Engineer: The target is a cAMP-binding protein from Cyanophyceae, possibly one domain of it: MVASLPHFGAGGNFVEYPSRSFLPTVPNRLWLIESGYVRSYIYTEEGSLIVMGIWGPGEVVGAALYSIHPVYLETITPVQARSTAWVTYANKQHLYAAYLKQAEALLVIRSQKRVELMVTKLLQWLGQRFGQSLEQGQVLELRLTHQDIAEILGVTRVTITRTFGLLEQQGFMQRLSTQRIILREADVWHYQI

The starting design is a 63-residue minibinder: MLERFIEYQLNRYLDDGYSPEEAYRRLRRAAKAMEDPEEFRREVNRVFRKRGLADLAREFLRQ

A model of the two together, with the target as the first chain:
Amino acid sequence: MVASLPHFGAGGNFVEYPSRSFLPTVPNRLWLIESGYVRSYIYTEEGSLIVMGIWGPGEVVGAALYSIHPVYLETITPVQARSTAWVTYANKQHLYAAYLKQAEALLVIRSQKRVELMVTKLLQWLGQRFGQSLEQGQVLELRLTHQDIAEILGVTRVTITRTFGLLEQQGFMQRLSTQRIILREADVWHYQI
Amino acid sequence: MLERFIEYQLNRYLDDGYSPEEAYRRLRRAAKAMEDPEEFRREVNRVFRKRGLADLAREFLRQ
Repeated sequence: MVASLPHFGAGGNFVEYPSRSFLPTVPNRLWLIESGYVRSYIYTEEGSLIVMGIWGPGEVVGAALYSIHPVYLETITPVQARSTAWVTYANKQHLYAAYLKQAEALLVIRSQKRVELMVTKLLQWLGQRFGQSLEQGQVLELRLTHQDIAEILGVTRVTITRTFGLLEQQGFMQRLSTQRIILREADVWHYQI
Repeated sequence: MLERFIEYQLNRYLDDGYSPEEAYRRLRRAAKAMEDPEEFRREVNRVFRKRGLADLAREFLRQ
């Protein structure tokens, strides 16, 4: 159903946001992301931060997709985005379906009994959506700090740092830079005979 | 609650190495994205005063 999402022209109607800034959450506004990445999140009444989604190029996000408010739309990287009106958007069903798919994926990822599995499944999911395939595995150029990953998974930053070290020792991934990672073929190690 | 969001963002900016002045400017700019910008700005000022940071940001005192 990609054809039901309008393609916005380069440069003419987009707005640029630096990293760690916020897109407006006015109810009648949707954001089509042209480049970069946005996270959506809420706070519970108890004050816990819950990441509700990660949104990248070609995806549409806005406050209208959420029933819990306030919701925050924070740029993870520099972002170019275009706004459009929620009330006149033609195919709202595709937006809800995309949101539902993310919510289901995050629920499954967060339900893993081991943090190592949470991390590997998160990175595989992000790699499938935003990664670039190479012969050695997927390269994920997503600019997520260990703190960002900790917040997505509901664990501590220290736990994430330790877990990344273990995954590198196990050969699941190789760090090319602070924010560039090669994900090896999943599974793998214990499947060898 | 706006206070918890502002405290979180302030801590995040400081941990990332931003000066309190730069953190203040970023939080003031974030108000434009909020449902009630004036309420958000008042809460930013309140948090900075509570944290003892009001004297460190001259722009903060002018507003």

How does it sit?

Analyst: Every structure and outcome here is predicted, and none is measured. On binder helix 1, F5 nestles among target F22, Y41, Y43 and Y72. Binder Y8 lies against target Y43 and L49 and hydrogen-bonds to target R39 and E151, while binder R12 forms salt bridges with target D148 and E151. From helix 2 and the following loop, binder A30, A33 and M34 gather around target F22.

Engineer: Binder A33 touches target F22 and P24, and its backbone hydrogen-bonds to target T25. Is A33V likely to hurt the interaction?

Analyst: Yes, it is predicted to hurt, and the mutant has no reliable pose. Valine's branching near the backbone may suit this helical position poorly. The starting design remains the current lead.

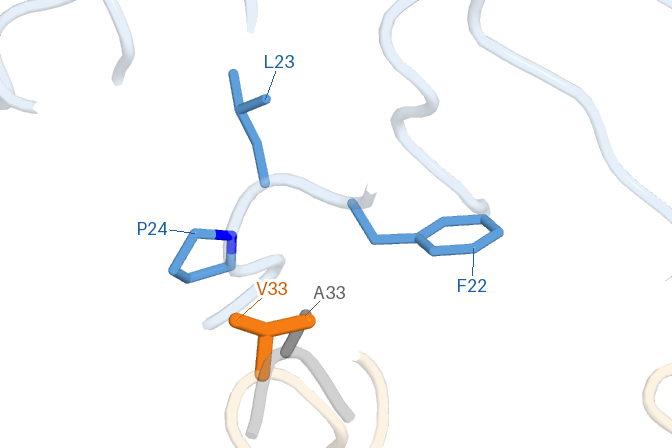
Binder A33V beside target F22, L23 and P24, with the old side chain gray, the new one orange and target residues blue. Each close-up shows one of several predicted models, with close polar atoms joined by dashes; the description keeps to bonds found in a majority of the models.

Engineer: On helix 1, binder Y13 rests against target R20 and hydrogen-bonds to its backbone. What does Y13G do to binding?

Analyst: It weakens predicted binding, leaving the placement uncertain. Glycine removes the whole side chain and may also loosen the helix.

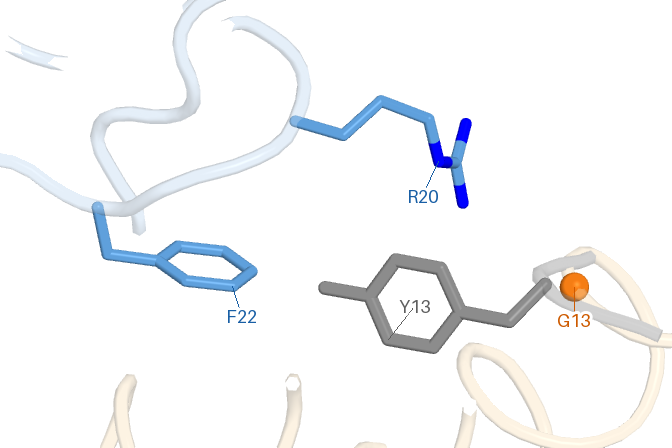
Binder Y13G near target R20 and F22.

Engineer: Binder Q9 touches target F22 and hydrogen-bonds to target Y41. On helix 2, binder R26 bonds to the backbone of target S19, and binder A33 sits as before. How does Q9L+R26M+A33F compare with the current lead?

Analyst: It is predicted to bind more tightly and becomes the current lead. Binder L9 meets target F22, binder M26 meets target R20, and binder F33 covers target F22, L23 and P24. The old residues' hydrogen bonds disappear, as do binder Y13's bond to target R20 and binder F5's contact with target F22. Nonpolar packing may outweigh those losses, but no single mutation can take the credit.

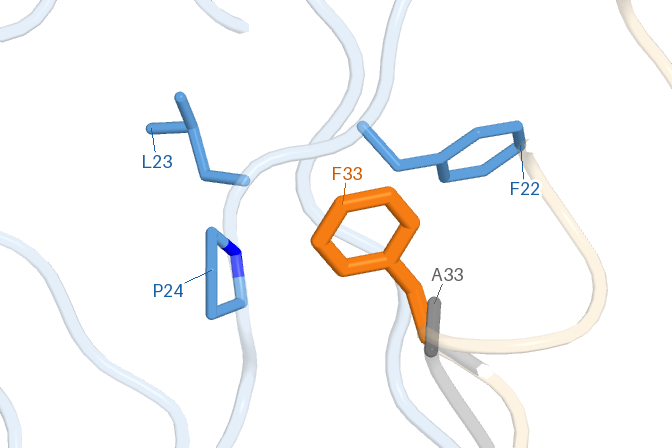
Binder A33F beside target F22, L23 and P24.

Engineer: Binder D16, on helix 1, now forms a salt bridge with target R20, and binder F33 covers that target loop. True or false: D16N+F33Y binds less tightly than the current lead.

Analyst: True, according to the prediction. Binder N16 has no lasting target contact. Binder Y33 touches target Y17, F22 and P24 and makes a backbone hydrogen bond to target T25, while binder Y13 regains its bond to target R20. The lost salt bridge may cost more than these contacts return, though the added hydroxyl could also be responsible.

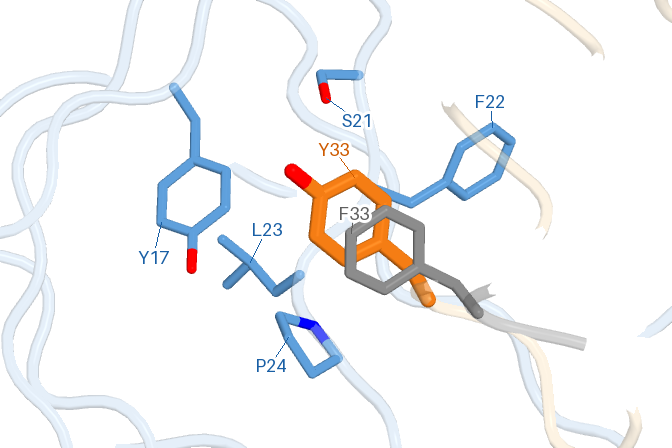
Binder F33Y among target Y17, S21, F22, L23 and P24.

Engineer: Binder R12 pairs with target D148 and E151 and touches target Q147, but lies near the target's positive R20 and R39. Is R12H likely to hurt?

Analyst: Yes, predicted binding is far weaker, with no dependable pose. Histidine is shorter and mostly neutral, so it probably cannot bridge both acids. That attraction seems to matter more than the nearby repulsion.

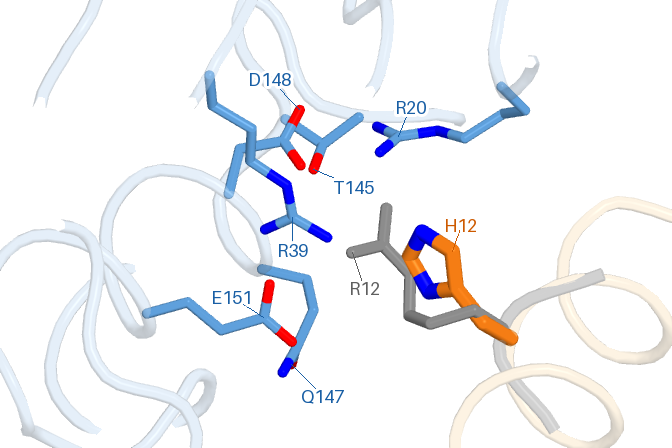
Binder R12H laid onto the earlier design's pose, near target R20, R39, Q147, D148 and E151.

Engineer: At the binder's N-terminus, M1 touches target T44 and E45, while binder L9 lies against target F22. What does M1R+L9E do?

Analyst: It sharply weakens modelled binding, and no clear arrangement emerges. Placing glutamate's charge against an aromatic ring is a plausible cause, although M1R may contribute.

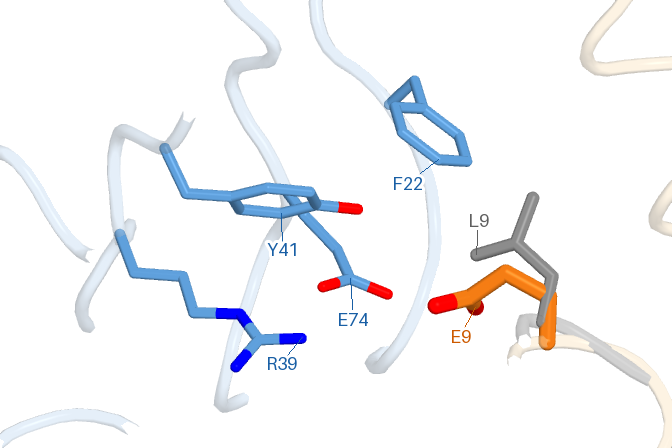
Binder L9E laid onto the earlier design's pose, near target F22, R39, Y41 and E74.

Engineer: Binder F5 contacts target Y41, Y43 and Y72, binder D16 pairs with target R20, and binder loop residue E35 grazes target P70. How does F5V+D16N+E35P compare with the current lead?

Analyst: It is expected to bind much more weakly and cannot be placed reliably. Valine probably underfills the tyrosine cluster, asparagine gives up a charge, and proline may distort the loop. Their shares cannot be separated.

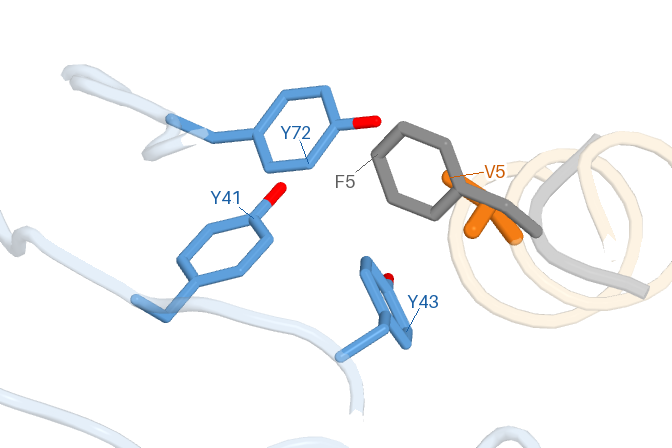
Binder F5V facing target Y41, Y43 and Y72.

Engineer: Binder I6, on helix 1, has no persistent target contact. True or false: I6V binds less tightly than the current lead.

Analyst: False; it is predicted to bind more tightly, so V6 joins the current lead. Valine makes no persistent contact either, so the contacts do not explain the gain.

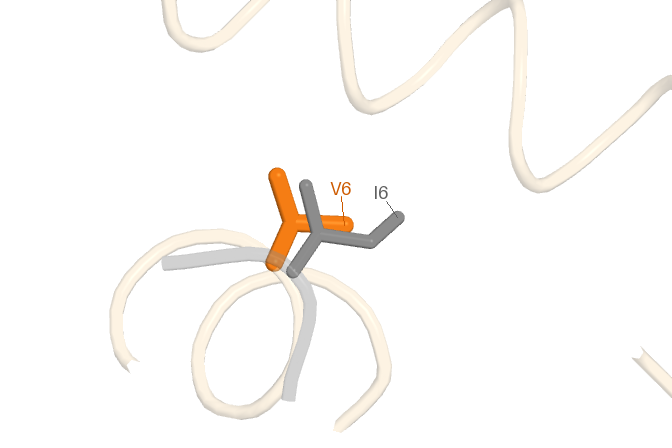
Binder I6V, with no target residue close enough to be drawn.

Engineer: Binder F5 sits against the three target tyrosines, and binder F33 against target F22, L23 and P24. Is F5V+F33L likely to hurt?

Analyst: Yes, the predicted loss is large, with no trustworthy pose. Both mutants containing F5V fare badly, which suggests that this ring matters, though neither isolates it.

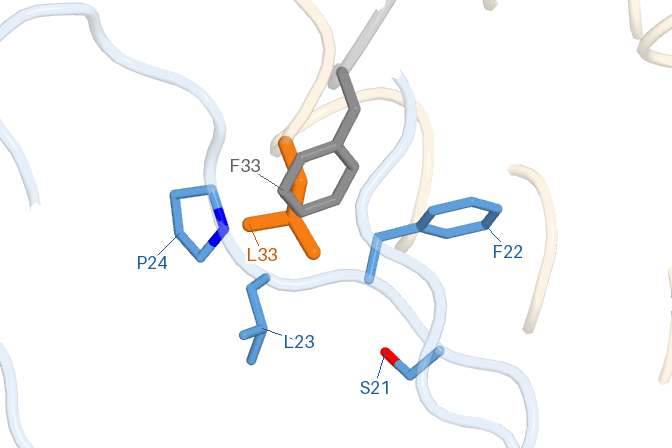
Binder F33L beside target S21, F22, L23 and P24.

Engineer: Binder L9 and F33 both touch target F22, and binder R12 now adds a hydrogen bond with target T145 to its salt bridges. What does L9Y+R12Q+F33D do?

Analyst: It greatly weakens computed binding, and the pose is unresolved. Glutamine cannot form salt bridges, aspartate brings charge to a nonpolar patch, and tyrosine may crowd its site. Any of these could contribute.

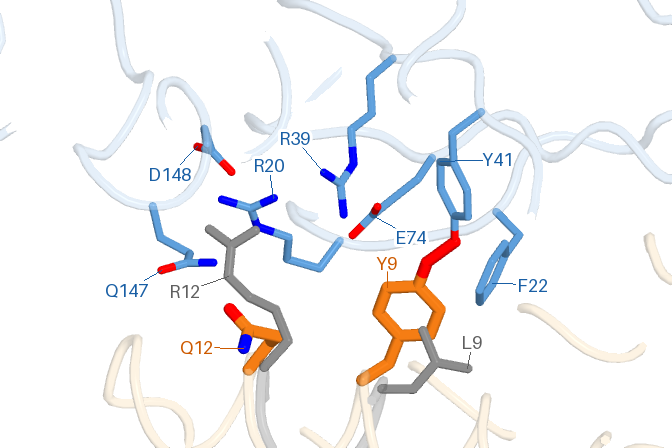
Binder R12Q and L9Y near target R20, F22, R39, Y41, Q147 and D148.

Engineer: With binder R12 still on the target's acids and binder F33 on its nonpolar loop, how does R12L+F33L compare with the current lead?

Analyst: It binds far more weakly in the prediction, without a convincing placement. Losing arginine's charge pairing is the likely reason, in line with R12H, but F33L may add to the damage.

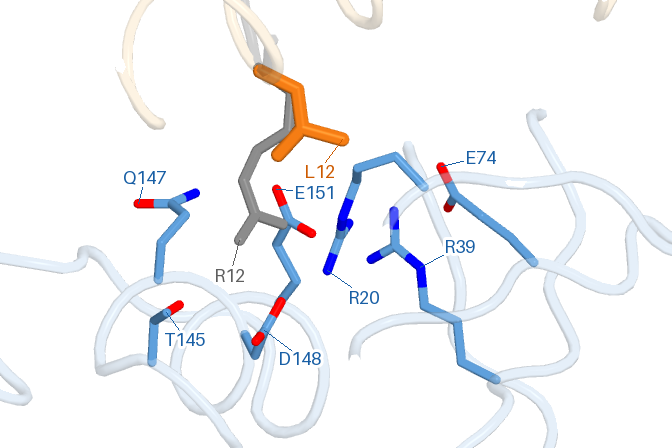
Binder R12L laid onto the earlier design's pose, near target T145, Q147, D148 and E151.

Engineer: Binder Y13 now simply rests against target R20. True or false: Y13F binds less tightly than the current lead.

Analyst: True, and by a wide predicted margin, with no reliable pose. Only a hydroxyl is removed, and it makes no hydrogen bond to the target in the current lead, so the contacts leave this large effect unexplained.

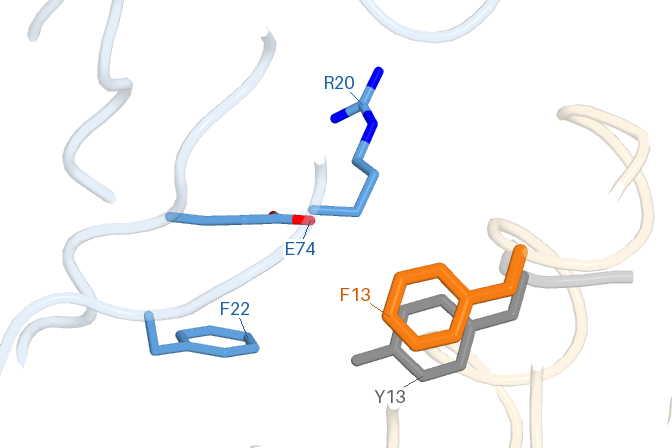
Binder Y13F near target R20, F22 and E74.

Engineer: Binder F33 covers target F22, L23 and P24, while binder K50, on helix 3, has no stable target contact. Is F33A+K50R likely to hurt?

Analyst: No, it is predicted to help, and this mutant becomes the current lead. Binder A33 touches target F22 and P24 and recovers a backbone hydrogen bond to target T25, while binder R50 makes no stable contact. Binder F5 regains target F22, though binder R4 loses its contacts with target Y43 and binder Y13 leaves target R20. Alanine may let the backbone settle closer to the target loop, but a contribution from K50R cannot be excluded.

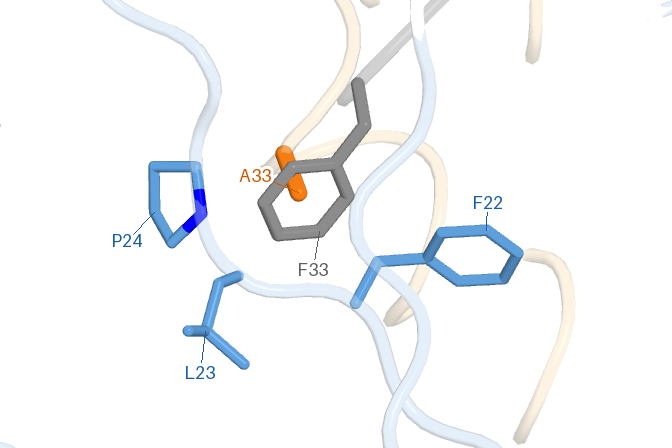
Binder F33A beside target F22, L23 and P24.

Engineer: Binder R4, on helix 1, hydrogen-bonds to the backbone of target E45 and E46. Binder R25, on helix 2, has no regular partner on the target. What does R4K+R25E do?

Analyst: Nothing notable; predicted binding holds steady, and the current lead stays. Binder K4 keeps the bond to target E45, binder E25 finds no partner, and binder M26 picks up contact with target R20. Lysine seems an adequate substitute here.

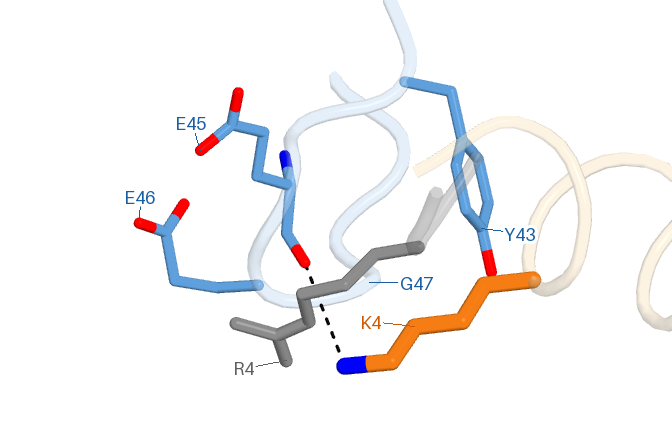
Binder R4K near target Y43, E45, E46 and G47.

Engineer: Binder M1 now only brushes target Y43, T44 and E45, and binder R4 has those two hydrogen bonds. How does M1G+R4K compare with the current lead?

Analyst: It is expected to bind about equally, so neither mutation is kept. Binder G1 grazes target E45, and binder K4 only skims target Y43, E45, E46 and G47. The hydrogen bonds vanish at no evident cost, suggesting that this edge contributes little.

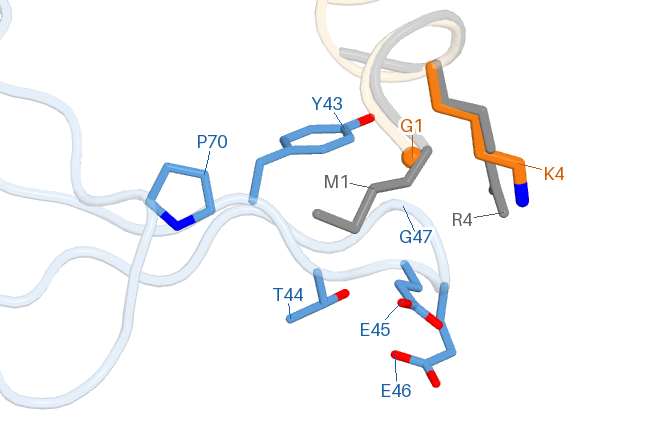
Binder R4K and M1G near target Y43, T44, E45, E46 and G47.

Engineer: Binder F5 sits among target F22, Y41, Y43 and Y72, and binder R12 bridges target D148 and E151. True or false: F5W+R12E binds less tightly than the current lead.

Analyst: True; modelled binding is far weaker, with no settled pose. Glutamate probably repels the two acids. Tryptophan may also be too bulky, but this pair cannot establish that.

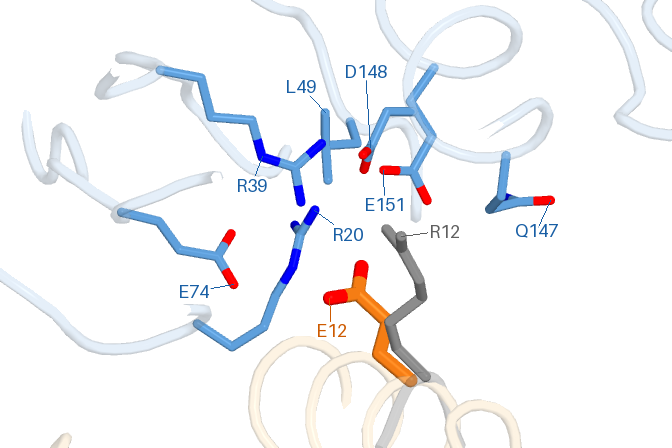
Binder R12E laid onto the earlier design's pose, near target R20, R39, Q147, D148 and E151.

Engineer: Which design is best overall?

Analyst: The one carrying I6V+Q9L+R26M+K50R, with alanine restored at binder position 33. Its interface is confidently modelled, and its predicted binding is far better than the starting design's.

Its sequence is: MLERFVEYLLNRYLDDGYSPEEAYRMLRRAAKAMEDPEEFRREVNRVFRRRGLADLAREFLRQ

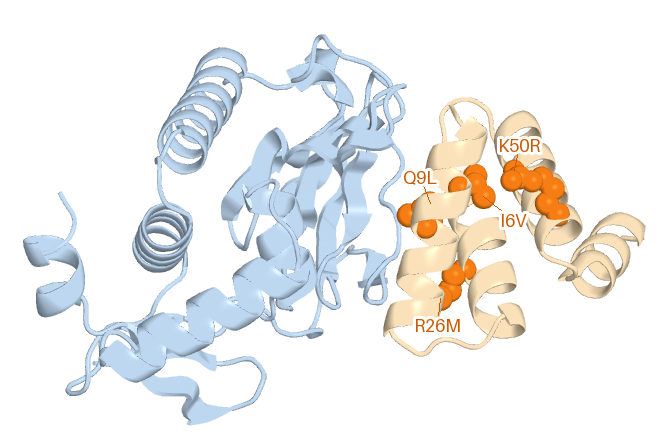
The whole final complex, with the target pale blue, the binder pale orange and side chains that differ from the start as orange spheres.

Engineer: What does this target want from a binder?

Analyst: The predictions favor arginine at binder position 12, long and positive enough to pair with target D148 and E151, and phenylalanine at binder position 5 in the target's aromatic cluster. Binder Y8 supplies packing and hydrogen bonds, though no mutant tests it. Around target F22, they favor a nonpolar surface made of binder L9, A30, A33 and M34. Phenylalanine also appears workable at binder position 33, whereas valine fares worse.

They also favor keeping binder Y13 and V6, for reasons the final contacts do not reveal, and more tentatively binder D16. Binder positions 1 and 4 look tolerant. They argue against replacing binder R12 or Y13 and, on the evidence of combined mutations only, against shrinking binder F5 or placing acidic side chains beside target F22.